Q: The target is the receptor-binding domain of Xenopus laevis Ephrin-A1: ERHIVFWNSSNYRFMQEDYTVQVQLNDYLDIVCPYYEEGSVAGHTVERYTLFLVDYEEYETCKPKSKDQVRWECNKPFAPHGPEKFCEKFQKFTPFTLGTEFREGRTYYYISKPIHYHGETCMRLRVHVSGRT

The starting minibinder is: HYLSGVTFRIRIFYKGKEVVVFESSDVEEVGAEVMSLLQSIEQAIKKEPSEELREIARRLLESYAEWMRRVREAQ

Here is the predicted structure of the unmutated complex.
């Protein structure tokens, strides 16, 4: 199954403290970056983010401990082919790295930091992974 | 949810081990899997450059492109 999150400040769900996506193991989550037509917004309002996969402490404080936790960058808000999209598969084993793995019954946390200062609140997301039923 | 009638199948070996076995005819599922695999390869290459991973990415893109052609022809 594919799930979708629009990662921008106009997404009302980020104003809720507990924005959570429920997924099953081996589901996909699409994160859609901010996207604008050229000239449609003032440059200082253009949103650009670095996204991090973090632990609960980092989620609560909205402060990543390490640059190694960078998962994606939303930094092409005027791309000619549409918004940047980032697809996470919630699988147990990563095939090409000794990196992140996901397990059923666990919650995972994402936070963002603005790439340029545009000064807003912590945008953060919980993803709860269940086993196949 | 769009079933194409054309099955996409891949088996990927990395460092002598079979690390991916995937099969689907669901157009959205195939797209998601290919995208997630390419992103995982890119992240792995950023940590340590690898000709094996570059070749895996190249072959994956070729397989996906060929499958997409077959899907279009079946319509």
């Amino acid at each position: 199954e594919r799930h979708i999150v629009f990662w921008n400040s106009s997404n009302y769900r980020f104003m809720q403290e507990d924005y959570t996506v429920q997924v099953q193991l081996n589901d996909y989550l699409d994160i859609v970056c901010p996207y604008y037509e050229e000239g449609s917004v003032a440059g200082h309002t253009v949103e650009r983010y670095t996204l991090f996969l973090v632990d609960y402490e980092e989620y609560e404080t909205c402060k990543p401990k390490s640059k190694d936790q960078v998962r994606w960058e939303c930094n092409k808000p005027f791309a000619p082919h549409g918004p940047e999209k980032f697809c996470e598969k919630f699988q147990k084993f990563t095939p090409f790295t000794l990196g992140t793995e996901f397990r059923e019954g666990r919650t995972y946390y994402y936070i963002s930091k603005p790439i340029h200062y545009h000064g807003e609140t912590c945008m953060r997301l919980r993803v709860h992974v269940s086993g196949r039923t | 949810h769009y079933l194409s009638g054309v099955t996409f199948r891949i088996r990927i070996f990395y460092k002598g081990k079979e690390v991916v076995v995937f099969e689907s005819s669901d157009v959205e599922e195939v797209g998601a899997e290919v995208m997630s695999l390419l992103q995982s390869i890119e992240q792995a290459i950023k940590k340590e450059p690898s000709e094996e991973l570059r070749e895996i990415a190249r072959r994956l893109l070729e397989s996906y492109a060929e499958w997409m052609r077959r899907v279009r022809e079946a319509q």

A: All structures and binding effects here are predicted, not measured.

Q: Give me a call on alanine in place of the binder's Val20, histidine in place of Met35 and leucine in place of Ile41: keep, cut, or indifferent?

A: Cut; predicted binding worsens. Ala20 loses valine's contact with target Pro95, and binder Glu33 stops packing against target Tyr28. His35 keeps target Cys87 and adds Lys85, while Leu41 still meets target Phe96. No single mutation can be blamed.

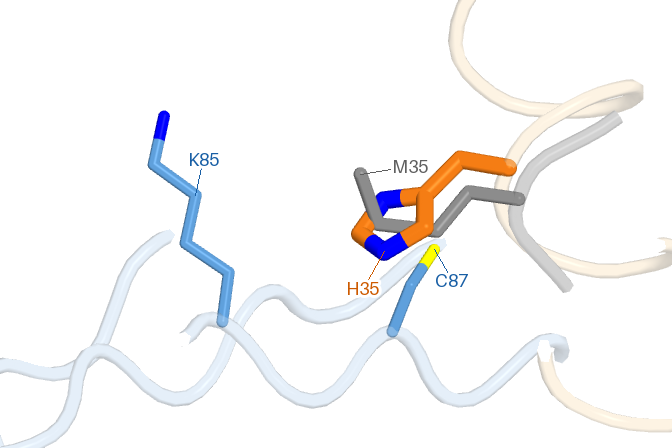
Histidine (orange) in place of Met35 (gray), with target Lys85 and Cys87 (blue). Throughout, dashed lines are the polar contacts of just the one model drawn; the description keeps to bonds found in a majority of the models.

Q: Does glutamate in place of Ser63 loosen the binder's hold?

A: No, the modelled hold is about the same. Neither residue at this second-helix position touches the target consistently. The parent sequence keeps serine.

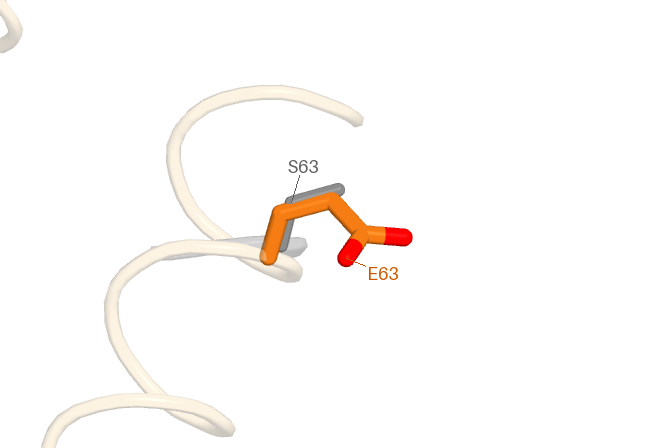
Glutamate in place of Ser63, with no target residue nearby.

Q: Do arginine in place of Ala32, aspartate in place of Glu33 and alanine in place of Ser40 damage the interface?

A: Yes, predicted binding suffers badly, and no reliable complex emerges. In the parent's first helix, Ala32 rests against target Arg2 and Tyr28, while Glu33 hydrogen-bonds to that tyrosine and forms a salt bridge with target Lys89. Arginine might repel Arg2, and the shorter aspartate might not reach its partners.

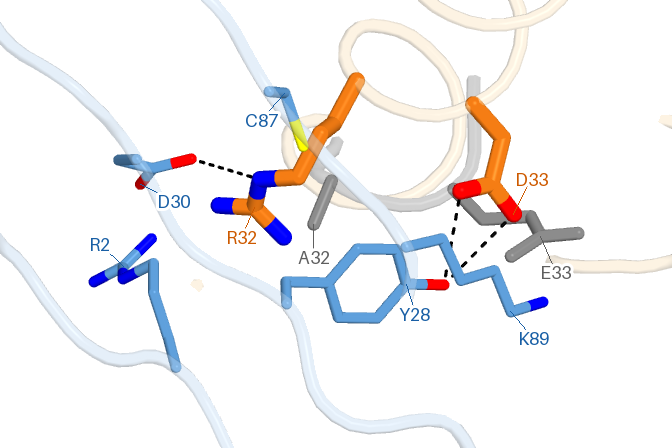
Arginine and aspartate in place of Ala32 and Glu33, with target Arg2, Tyr28 and Lys89.

Q: What affinity change is expected with proline in place of Met35, alanine in place of Ser40 and arginine in place of Ala44?

A: A large decrease, with no dependable binding geometry. The parent's Met35 and Ala44 contact target Cys87 and Phe96, respectively. Proline may disrupt the first helix, and arginine may crowd Phe96, but their effects cannot be separated.

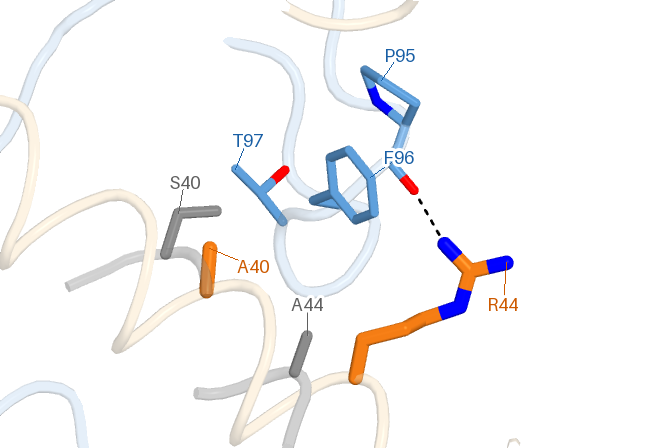
Alanine and arginine in place of Ser40 and Ala44, with target Pro95, Phe96 and Thr97.

Q: Keep or cut leucine in place of Val20, with tryptophan in place of both Phe22 and Met35?

A: Cut; computed binding worsens sharply. All three side chains grow, beside target Pro95, Tyr28 and Cys87, respectively. Crowding is plausible, but the binder's placement is too uncertain to show it.

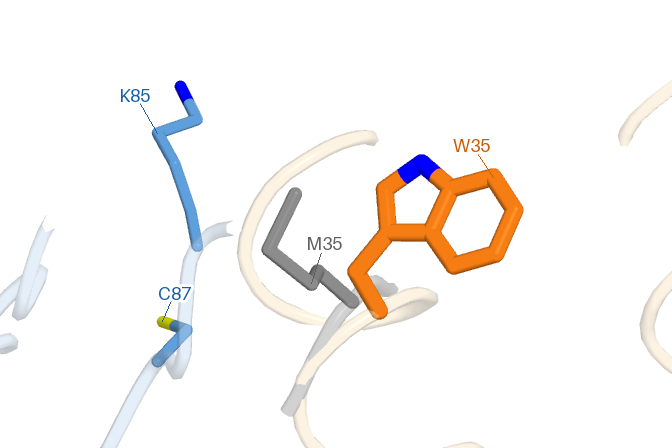
Tryptophan in place of Met35, with target Lys85 and Cys87.

Q: Does threonine in place of Ala32 reduce the binder's hold?

A: Yes, the predicted hold weakens. Thr32 hydrogen-bonds to target Arg2, and binder Tyr14, Lys15 and Val19 reach target Leu98, but Glu33 loses its packing against target Tyr28 and Lys89. Threonine's branching near the backbone may shift how the helix sits.

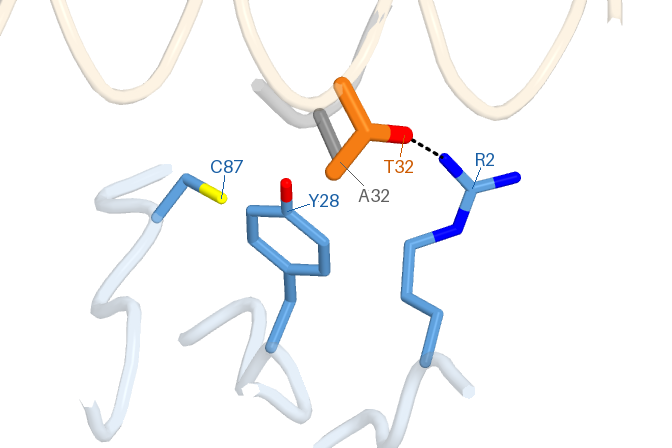
Threonine in place of Ala32, with target Arg2, Tyr28 and Cys87.

Q: Does methionine in place of Ala32 damage the interface?

A: No, binding is expected to hold. Met32 retains contact with target Arg2 and Tyr28, and binder Glu28 now touches that arginine. A flexible, unbranched chain apparently fits without helping, and the parent sequence keeps alanine.

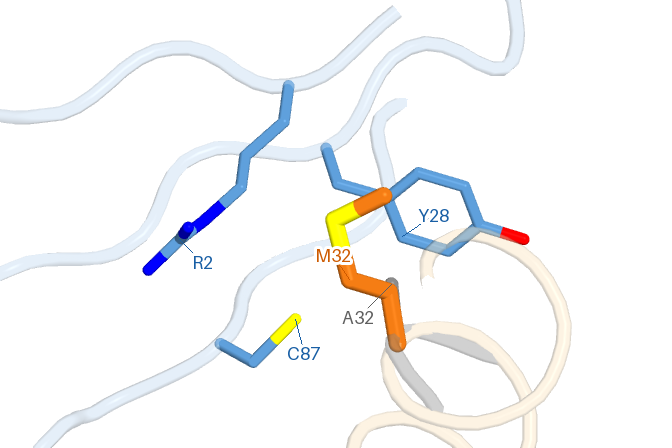
Methionine in place of Ala32, with target Arg2, Tyr28 and Cys87.

Q: What is the expected affinity change for glutamate in place of Val20?

A: None to speak of. This second-strand position trades contact with target Pro95 for a salt bridge to Lys89 and a hydrogen bond to Gln91. Gains and losses may cancel, and valine stays.

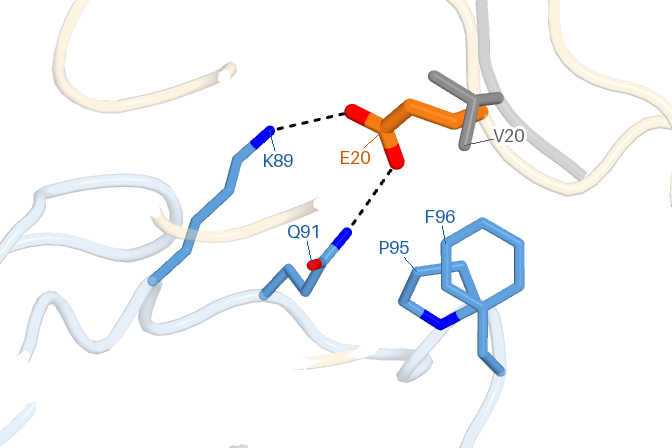
Glutamate in place of Val20, with target Lys89, Gln91 and Pro95.

Q: What is your call on tyrosine in place of Val19?

A: Cut; predicted binding is far worse, with no trustworthy bound structure. The parent's Val19, on the second strand, nestles against target Pro95 and Phe96, where an aromatic ring may not fit.

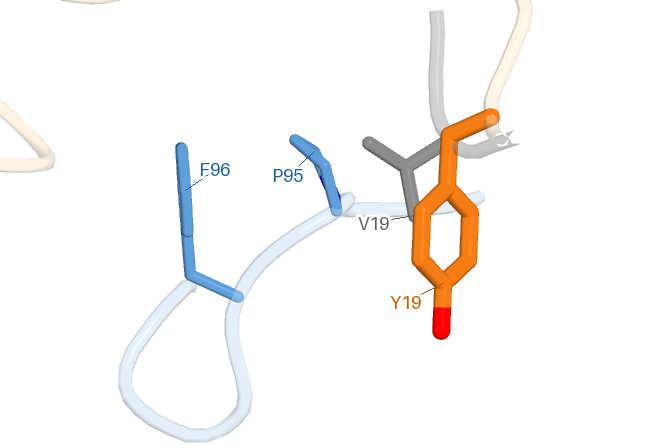
Tyrosine in place of Val19, with target Pro95 and Phe96.

Q: Does tryptophan in place of Ser36 weaken the hold?

A: No, the modelled hold becomes firmer. Serine only grazes the target, whereas tryptophan reaches from the first helix across target Cys87, Glu88, Lys89, Gln91 and Pro95, probably filling unused space. Binder Ser40 also gains contact with target Phe96, though binder Gln43 loses its hydrogen bond to the backbone of target Arg71. This variant becomes the parent sequence.

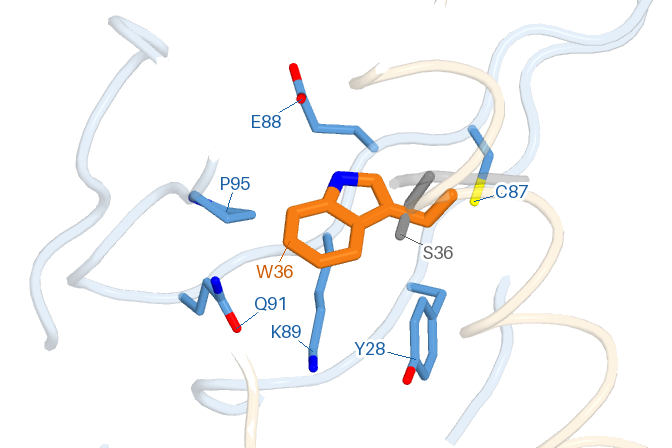
Tryptophan in place of Ser36, with target Cys87, Glu88, Lys89, Gln91 and Pro95.

Q: Do glutamate in place of Gly31, asparagine in place of Gln39 and alanine in place of Ile41 harm the interface?

A: No, predicted binding benefits, and all three carry forward. Glu31 forms a salt bridge with target Arg2, where glycine has no lasting contact. Asn39 keeps the hydrogen bond to target Cys87's backbone but no longer packs against that residue. Ala41 still meets target Phe96, although binder Ile12 loses touch with it. The salt bridge may explain the gain, but no variant isolates it.

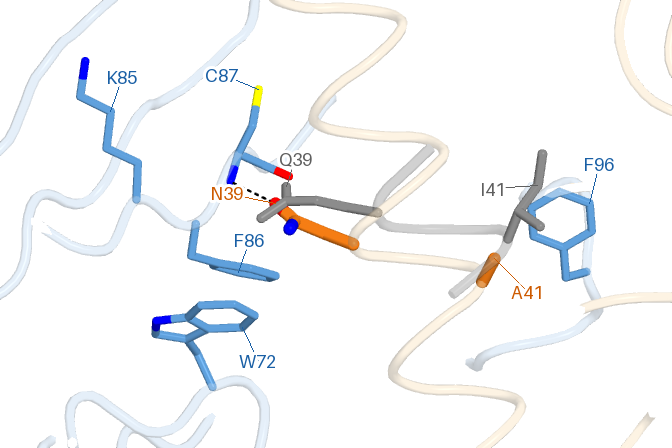
Asparagine and alanine in place of Gln39 and Ile41, with target Phe86, Cys87 and Phe96.

Q: What affinity change is expected for glutamine in place of Ser40?

A: An increase, so Gln40 joins the parent sequence. Serine contacts target Phe96, while the longer glutamine also covers Pro95, perhaps seating that loop better. Binder Glu28 gains a backbone hydrogen bond to target Arg2, and Glu33 packs against target Lys89, though binder Asn39 lets go of target Phe86 and Cys87.

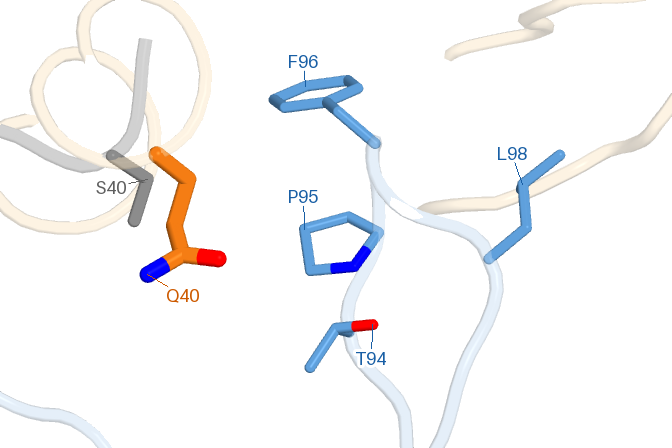
Glutamine in place of Ser40, with target Pro95 and Phe96.

Q: Keep or cut glutamate in place of both Val21 and Asn39, with aspartate in place of Glu33?

A: Cut; computed binding falls steeply, leaving the binder's position unresolved. In the parent, Val21 makes no stable target contact and Asn39 only brushes target Trp72. Shortening Glu33 is therefore a suspect, though the added negative charges could also matter.

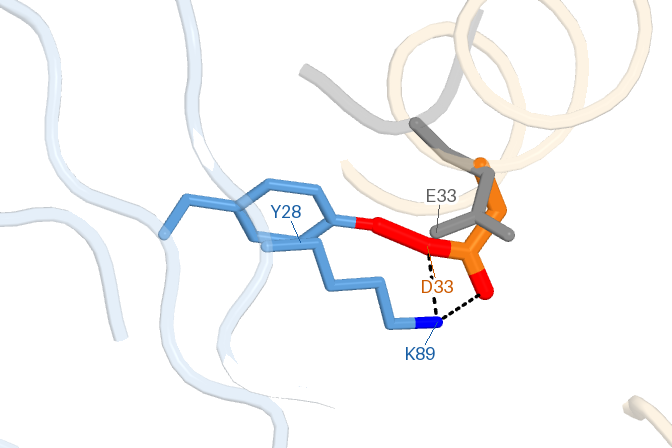
Aspartate in place of Glu33, with target Tyr28 and Lys89.

Q: Do glycine in place of Glu31, aspartate in place of Glu33 and glutamate in place of Met35 reduce the hold?

A: Yes, the predicted hold drops greatly, and no credible complex forms. The variant removes a salt-bridge partner of target Arg2 and the methionine lying against target Lys85 and Cys87. Asp33 again accompanies a large loss, but never appears alone.

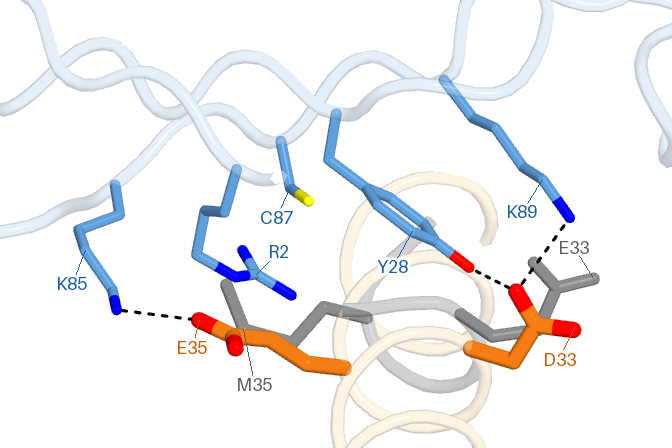
Aspartate and glutamate in place of Glu33 and Met35, with target Tyr28, Lys85, Cys87 and Lys89.

Q: Which variant is best overall?

A: The one carrying Glu31, Trp36, Asn39, Gln40 and Ala41. It is predicted to bind far better than the start, with moderate confidence in its interface: HYLSGVTFRIRIFYKGKEVVVFESSDVEEVEAEVMWLLNQAEQAIKKEPSEELREIARRLLESYAEWMRRVREAQ

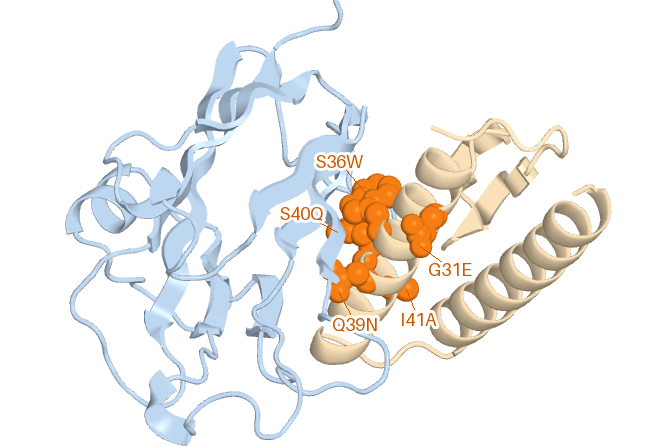
The final complex, with the target pale blue, the binder pale orange and mutated side chains as orange spheres.

Q: What does this target want from a binder?

A: The predictions favor a largely hydrophobic cradle for target Pro95 and Phe96, built from binder Tyr14, Val19, Leu37, Ala41, Leu53 and Ile56. The clearest gains come from a broad aromatic residue at binder position 36 and glutamine's reach at 40. They also favor retaining binder Glu31 opposite target Arg2, Glu33 opposite Tyr28 and Lys89, and Met35 against Lys85 and Cys87, though that evidence comes from combined mutations.

Binder position 32 accepts alanine or methionine, and positions 20 and 63 tolerate glutamate. The predictions argue against tyrosine at 19 and threonine at 32 and, less certainly, against shortening Glu33 or putting proline in the first helix.